Design review of a nanobody against a bacterial iron-only hydrogenase system regulator

The starting design was a nanobody that sat with its CDR2 and CDR3 loops against a helix and the neighboring strands of its target, a bacterial iron-only hydrogenase system regulator. All structures and outcomes here were predicted by a model, and none was tested by experiment.

Target sequence: MASKVAVIAIIIERGSSVEGINGLLHEYSEYVVGRMGVPYRNKGINIISVAVDAPEETIDELARKINALEGISSNTVCSVG

Starting design: EVQLVESGGGLVQPGGSLRLSCAASGFTFSKYAMSWVRQAPGKGLEWIGVIFTEGYTFYNPSLKSLVTISRDNSKNTLYLQMNSLRAEDTATYYCARGDEDGIGTGLEGLDIWGQGTTVTVSS

A model of the two together, with the target as the first chain:
């Protein structure tokens, strides 16, 4: 299966889900090529942007697991190609 | 009073290894993400990486093969292991306290800094 590059944008509104996010990104760490995290206390939210290089079904699996966490909003942008 | 004190710097030959330590006091160390940052002479700050409270790490991608960050919460100590050192790794190395949220990466949000320990890589 060919790999794709994707960016997953994550907004975390429930702080108890942060450990879950860090655990998932650890589990998929071989696919993570970059990660930016911003704790934004003015709005009480956390922001993560993560770049991954993985087979499409692996990207979909990670995105599904991220979205299953409570208080999480995320979207994924994949490269075309 | 909140303090971070780095140690372990010194002169090392190219290809050598060095472990830096950072002793923390005056705050609950186990509740904070911790980062290492370096500054080569005449250059800007370069963020090395972070270790979160649960022990997960994230590194500056350009440095991730060269460094390992660890922490011992029972000793209030942060560590930086560096291997295969090159002359370009000559810098002052700082430990810095990050966020309690387990999120932050990079230089943003580093609020308490140590005095730094100097590493010189030279023959």
């Amino acid at each position: 299966m060919a790999s794709k590059v994707a960016v997953i944008a994550i907004i975390i509104e429930r702080g108890s889900s942060v450990e879950g996010i860090n655990g998932l990104l650890h589990e998929y760490s071989e696919y993570v090529v970059g990660r930016m995290g911003v704790p934004y206390r003015n709005k009480g939210i956390n922001i993560i942007s993560v770049a991954v290089d993985a087979p499409e079904e692996t990207i979909d699996e990670l995105a599904r697991k991220i979205n299953a966490l409570e208080g999480i909003s995320s979207n994924t942008v994949c490269s075309v190609g | 009073e909140v303090q971070l004190v780095e140690s372990g710097g010194g002169l090392v030959q190219p290809g050598g290894s060095l472990r830096l330590s950072c002793a923390a006091s005056g705050f609950t160390f186990s509740k904070y993400a911790m980062s290492w940052v370096r500054q080569a002479p005449g250059k800007g700050l370069e963020w090395i990486g972070v270790i979160f409270t649960e022990g997960y790490t994230f590194y500056n991608p350009s440095l991730k093969s060269l460094v390992t960050i660890s922490r011992d919460n029972s000793k209030n100590t942060l560590y930086l292991q560096m291997n295969s050192l090159r002359a370009e790794d000559t810098a002052t190395y700082y430990c810095a306290r990050g966020d309690e949220d387990g999120i932050g990466t990079g230089l943003e949000g580093l609020d308490i800094w140590g005095q730094g320990t100097t590493v010189t890589v030279s023959s």

Residues are numbered sequentially along each chain, not by an antibody scheme. In the binder's CDR2, Phe52 and Phe58 lay against target Arg35, Glu54 hydrogen bonded to target Asn22, and Tyr56 covered Asn22, Gly23 and His26 on the target helix. In CDR3, Asp99 and Asp101 touched target Pro39, Gly102 and Thr105 made hydrogen bonds across the interface, and Ile103 nestled between the target's helix and strands. This was the first working design, the running best against which a trial was judged.

Trial 1 changed binder glutamate 54 to tyrosine and aspartate 101 to glutamate. Glu54 had bonded to target Asn22, while Asp101 had touched target Pro39 and formed a salt bridge with Arg41. Computed binding went up sharply, and the variant became the working design. Tyr54 rested on target Glu19, Glu101 kept the old contacts and added target Asn46, and binder Thr57 gained a hydrogen bond to target His26. Removing a negative charge near Glu19 and lengthening the acid facing Arg41 may both have helped, but this trial could not separate them.

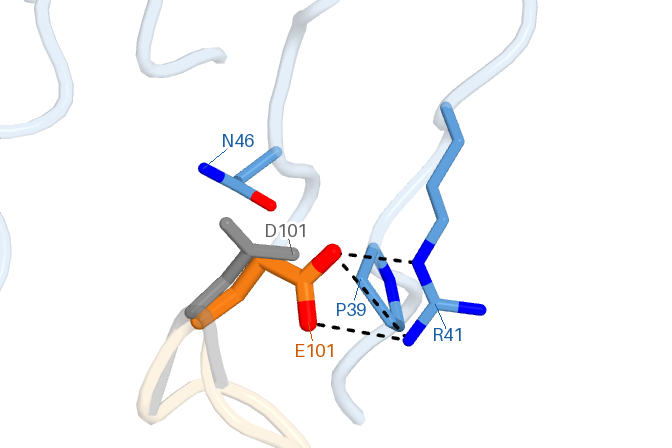
Aspartate 101 to glutamate beside target Pro39, Arg41 and Asn46, with the old side chain gray, the new one orange and target residues blue. In every panel, a dashed line is a polar contact in that particular model; some don't hold up in repeat predictions, and the text doesn't count them.

Trial 2 combined binder tyrosine 54 to glutamine with glycine 102 to phenylalanine. Tyr54 had touched target Glu19, and the Gly102 backbone had hydrogen bonded to target Asn22. The variant was far less likely to bind, by the model, and was dropped. It could not be placed reliably on the target. A ring may not have fitted where glycine sat, though losing the tyrosine could also have mattered.

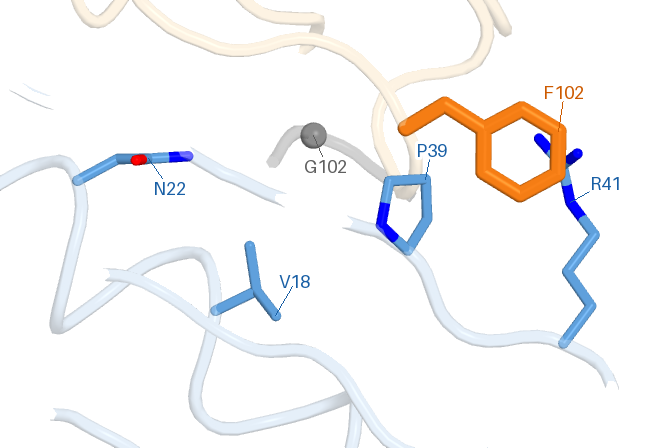
Glycine 102 to phenylalanine, overlaid on the working design's pose, with target Val18, Asn22, Pro39 and Arg41.

Trial 3 mutated binder threonine 105 to valine. In the working design, Thr105 lay against target Arg35 and hydrogen bonded to its backbone. The modelled interface improved, and the mutation was carried forward. Val105 still touched Arg35, without the bond. Valine has nearly threonine's shape with a methyl replacing the hydroxyl, so the bond may not have repaid the cost of stripping water from that polar group.

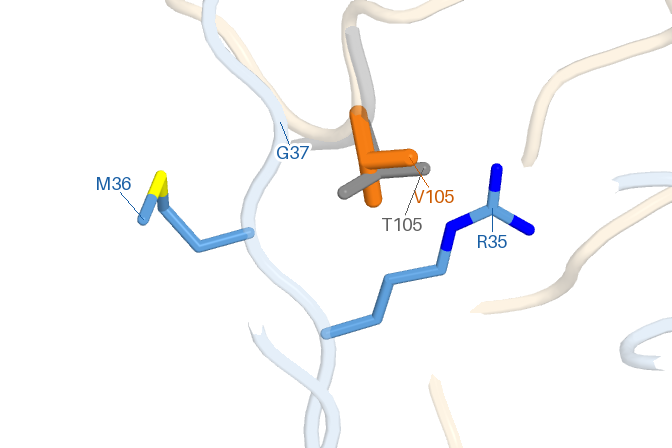
Threonine 105 to valine, with target Arg35, Met36 and Gly37.

Trial 4 returned binder glutamate 101 to aspartate. Glu101 had rested on target Pro39 and paired with Arg41. The modelled interaction got much weaker, so glutamate stayed. Asp101 lost both contacts and only grazed target Val18. Aspartate had made the salt bridge in the starting design, so glutamate's extra methylene probably made Arg41 easier to reach without being strictly necessary for it.

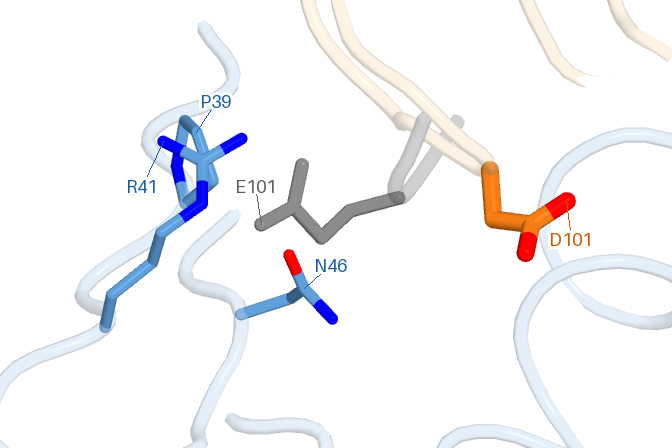
Glutamate 101 to aspartate, with target Pro39, Arg41 and Asn46.

Trial 5 changed binder glutamate 101 to isoleucine, again replacing the partner of target Pro39 and Arg41. This was predicted to be very harmful and was not kept. Ile101 touched Pro39 but could form no salt bridge, and binder Tyr56, Thr57 and Ile103 lost contacts with target Glu19, His26 and Pro39, respectively. The charge pair may have helped to position the whole binder.

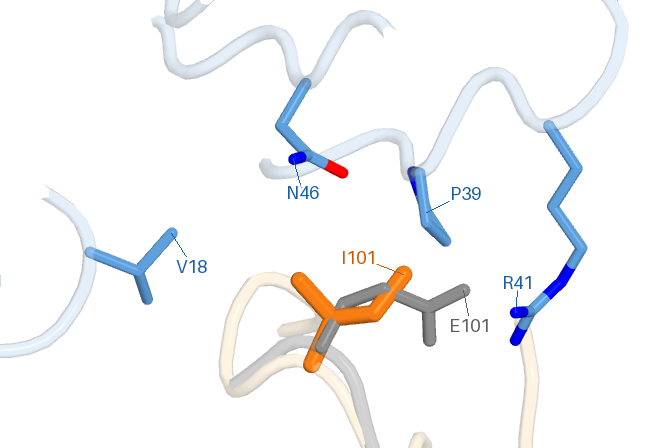
Glutamate 101 to isoleucine, with target Val18, Pro39, Arg41 and Asn46.

Trial 6 paired binder tyrosine 56 to asparagine with aspartate 99 to glutamate. Tyr56 had spanned target Glu19, Asn22, Gly23 and His26, and Asp99 had touched target Pro39. Computed binding went down steeply, leaving the working design unchanged. No dependable arrangement of the complex emerged. Asparagine was perhaps too small to cover the helix, but neither mutation could be blamed alone.

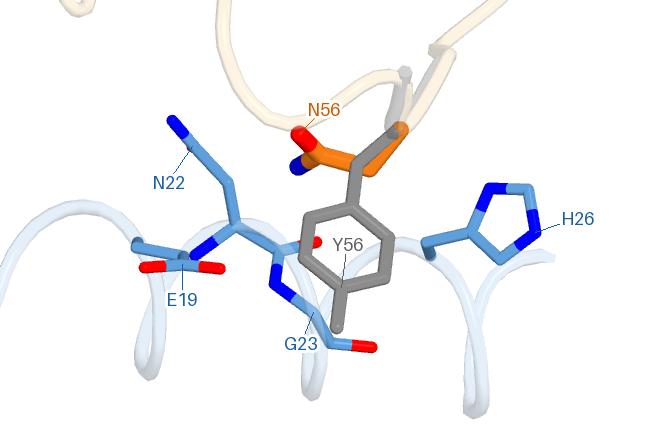
Tyrosine 56 to asparagine, overlaid on the working design's pose, with target Glu19, Asn22, Gly23 and His26.

Trial 7 mutated binder tyrosine 56 to leucine, replacing the ring that lay along that same stretch of target helix. The modelled interface deteriorated badly, and tyrosine was retained. Leu56 reached only target Asn22 and His26, and binder Thr57 lost its hydrogen bonds to His26. Binder Phe58 traded target Val32 for Asn22 and Leu25, while binder Tyr54 gained a bond to Asn22. A broad, flat ring probably suited the surface left open by target Gly23 better than a branched chain did.

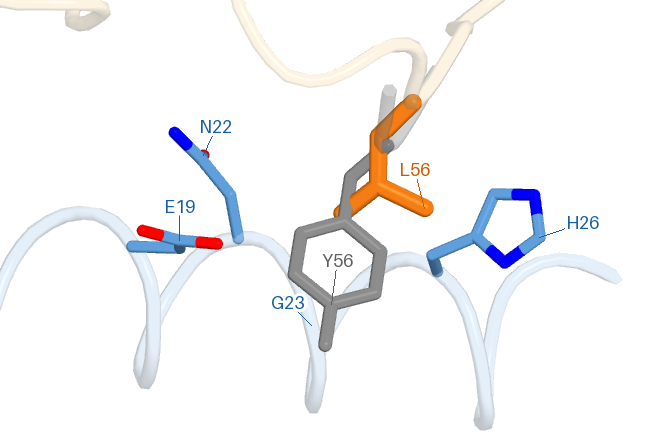
Tyrosine 56 to leucine, with target Glu19, Asn22, Gly23 and His26.

Trial 8 changed binder tyrosine 54 to aspartate and glutamate 101 to aspartate. The former had touched target Glu19, the latter Pro39 and Arg41. The model made this variant much less likely to bind, and it was set aside. Its position on the target was uncertain. Shortening residue 101 had already been costly alone, and an acid near Glu19 may have added repulsion.

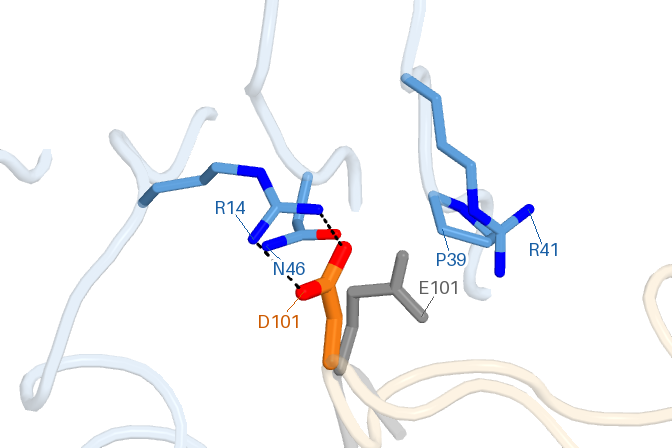
Glutamate 101 to aspartate, with target Arg14, Pro39, Arg41 and Asn46.

In trial 9, the mutation was binder phenylalanine 52 to arginine. The ring had sat against target Asn22 and Arg35. Computed binding fell a long way, so Phe52 remained. The model offered no trustworthy placement, but a flexible, positively charged chain would plausibly both lose the ring's packing and repel Arg35.

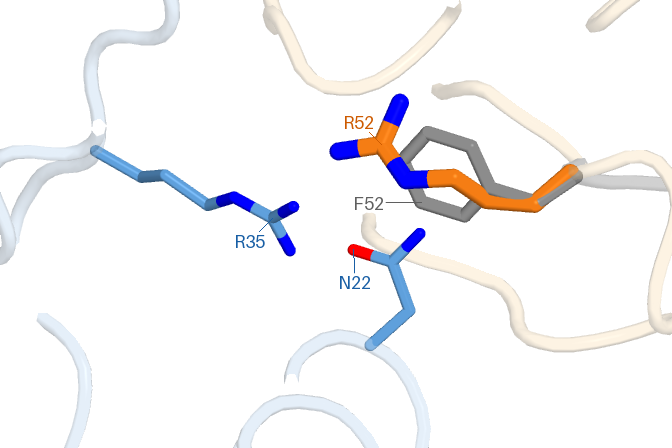
Phenylalanine 52 to arginine, overlaid on the working design's pose, with target Asn22 and Arg35.

Trial 10 joined binder tyrosine 54 to serine with glutamate 101 to aspartate. Tyr54 had leaned on target Glu19, and Glu101 on target Pro39 and Arg41. The modelled interaction weakened greatly, and neither mutation was adopted. Yet Ser54 still touched Glu19, and Asp101 kept both the Pro39 contact and the salt bridge. The contacts did not explain this result.

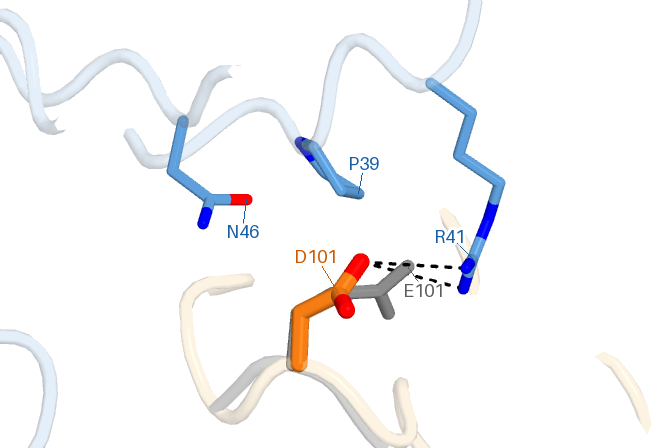
Glutamate 101 to aspartate, shown near target Pro39, Arg41 and Asn46.

Trial 11 mutated binder threonine 57 to aspartate and phenylalanine 58 to tyrosine. Thr57 had bonded to target His26 through backbone and side chain, and Phe58 had touched target Val32 and Arg35. The pair was predicted to be harmful, though less so than the earlier losses, and was dropped. Tyr58 kept the ring's contacts and added a hydrogen bond to the Arg35 backbone. Asp57 held His26 by its side chain only, and binder Tyr56 lost target Glu19. A looser hold on the helix may have outweighed the new bond.

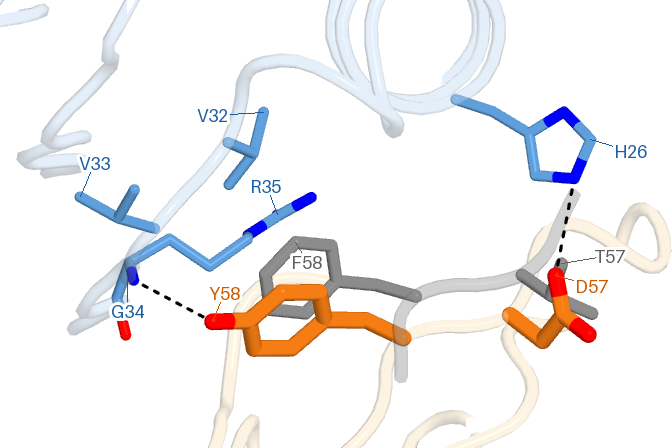
Phenylalanine 58 to tyrosine and threonine 57 to aspartate, with target His26, Val32, Val33, Gly34 and Arg35.

Trial 12 changed binder aspartate 99 to glycine, at a residue that had touched only target Pro39. By the model, binding became far less likely, and Asp99 stayed. The variant had no well-defined position on the target. So modest a contact hardly explained the loss, but glycine's flexibility may have unsettled CDR3.

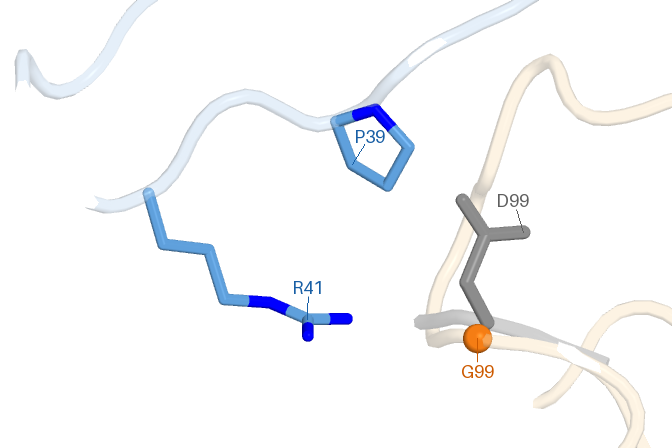
Aspartate 99 to glycine, overlaid on the working design's pose, with target Pro39 and Arg41.

Trial 13 combined binder phenylalanine 52 to histidine with phenylalanine 58 to leucine. Both rings had lain against target Arg35, with Phe52 also meeting target Asn22 and Phe58 target Val32. The modelled interface deteriorated severely, and both phenylalanines were kept. New contacts could not be assigned reliably. Histidine is smaller and more polar, and leucine lacks an aromatic face, so either could have disrupted packing around Arg35.

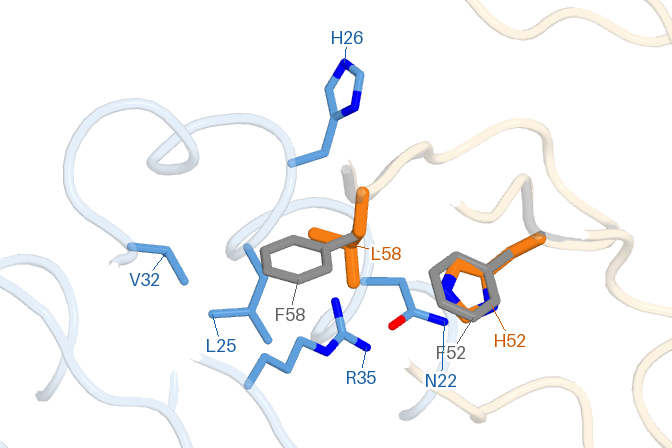
Phenylalanine 58 to leucine and phenylalanine 52 to histidine, overlaid on the working design's pose, with target Asn22, Leu25, His26, Val32 and Arg35.

Trial 14 mutated binder aspartate 99 to phenylalanine, at the contact with target Pro39. Computed binding dropped heavily, and the working design stood. The model could not settle on a complex. Since both glycine and a large ring fared poorly, aspartate's charge or compact shape may have supported the loop.

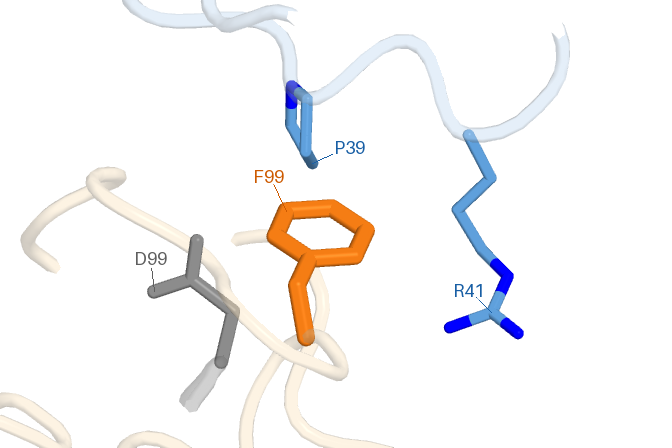
Aspartate 99 to phenylalanine, with target Pro39 and Arg41.

Trial 15 changed binder phenylalanine 52 to tryptophan and aspartate 99 to glutamate. Phe52 had touched target Asn22 and Arg35, and Asp99 target Pro39. Together the mutations were predicted to be strongly harmful, and they were discarded. The binder's placement was again unclear. Either larger side chain might have crowded the interface, but neither was tried alone.

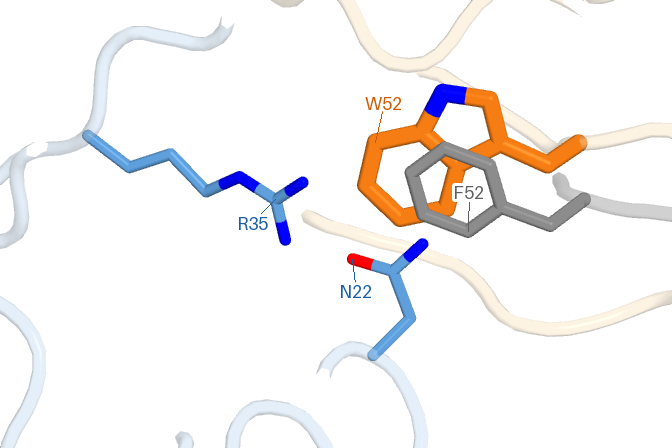
Phenylalanine 52 to tryptophan, with target Asn22 and Arg35.

Trial 16 mutated binder isoleucine 103 to threonine. Ile103 had sat among target Val18, Gly37, Val38, Pro39, Asn46 and Ile48. The modelled interaction got far weaker, and isoleucine stayed. Thr103 kept only Val18 and Ile48 of these and made a backbone hydrogen bond to target Arg35. Binder Phe58 gained target Ser29, but binder Glu101 lost Pro39 and Arg41. The smaller, polar residue probably underfilled this largely hydrophobic pocket and let CDR3 shift.

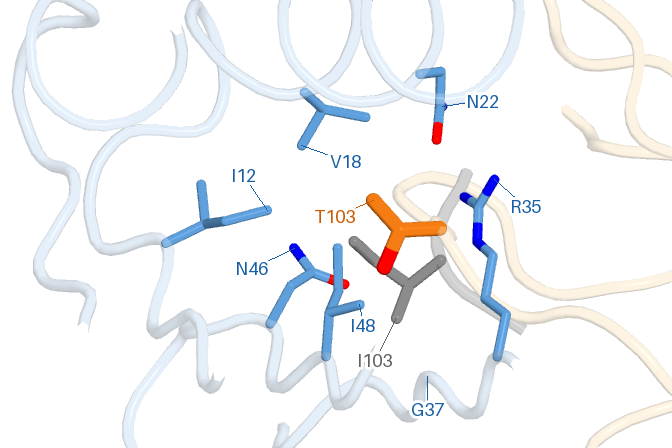
Isoleucine 103 to threonine, with target Ile12, Val18, Asn22, Arg35, Gly37, Asn46 and Ile48.

The best design overall came from trial 3 and carried glutamate 54 to tyrosine, aspartate 101 to glutamate and threonine 105 to valine. Its computed binding was far above the start's, although its interface was predicted with only moderate confidence.

Final design: EVQLVESGGGLVQPGGSLRLSCAASGFTFSKYAMSWVRQAPGKGLEWIGVIFTYGYTFYNPSLKSLVTISRDNSKNTLYLQMNSLRAEDTATYYCARGDEEGIGVGLEGLDIWGQGTTVTVSS

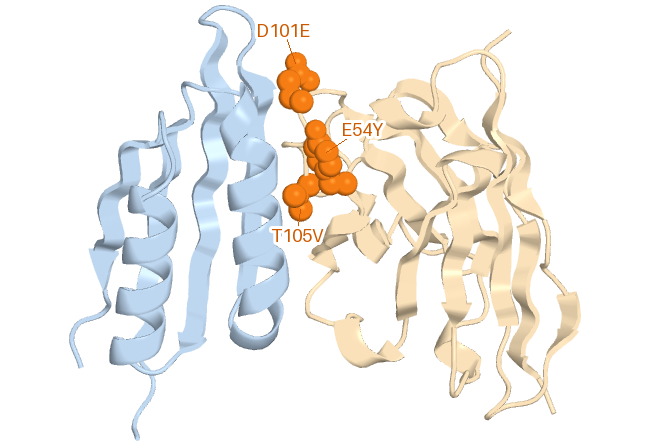
The whole final complex, with the target pale blue, the binder pale orange and side chains that differ from the start as orange spheres.

In the binder's CDR3, the predictions favored hydrophobic Ile103 in the pocket by target Val18 and Ile48, the long acid Glu101 facing target Arg41, compact Asp99 beside target Pro39, and nonpolar Val105 against target Arg35. In CDR2, they favored aromatic rings, with Tyr56 along the target helix and Phe52 against Arg35. Support for binder Tyr54, Thr57, Phe58 and Gly102 came only from paired mutations. The framework contacts, Pro61 with target Val33 and Lys64 with the backbone of target Ser29 and Glu30, were never varied.

The predictions argued against shortening or removing the acid at binder position 101, a small polar residue at 103, leucine in place of the ring at 56, arginine at 52, and glycine or a bulky ring at 99. Overall, they favored close packing and a well-placed salt bridge over additional hydrogen bonds.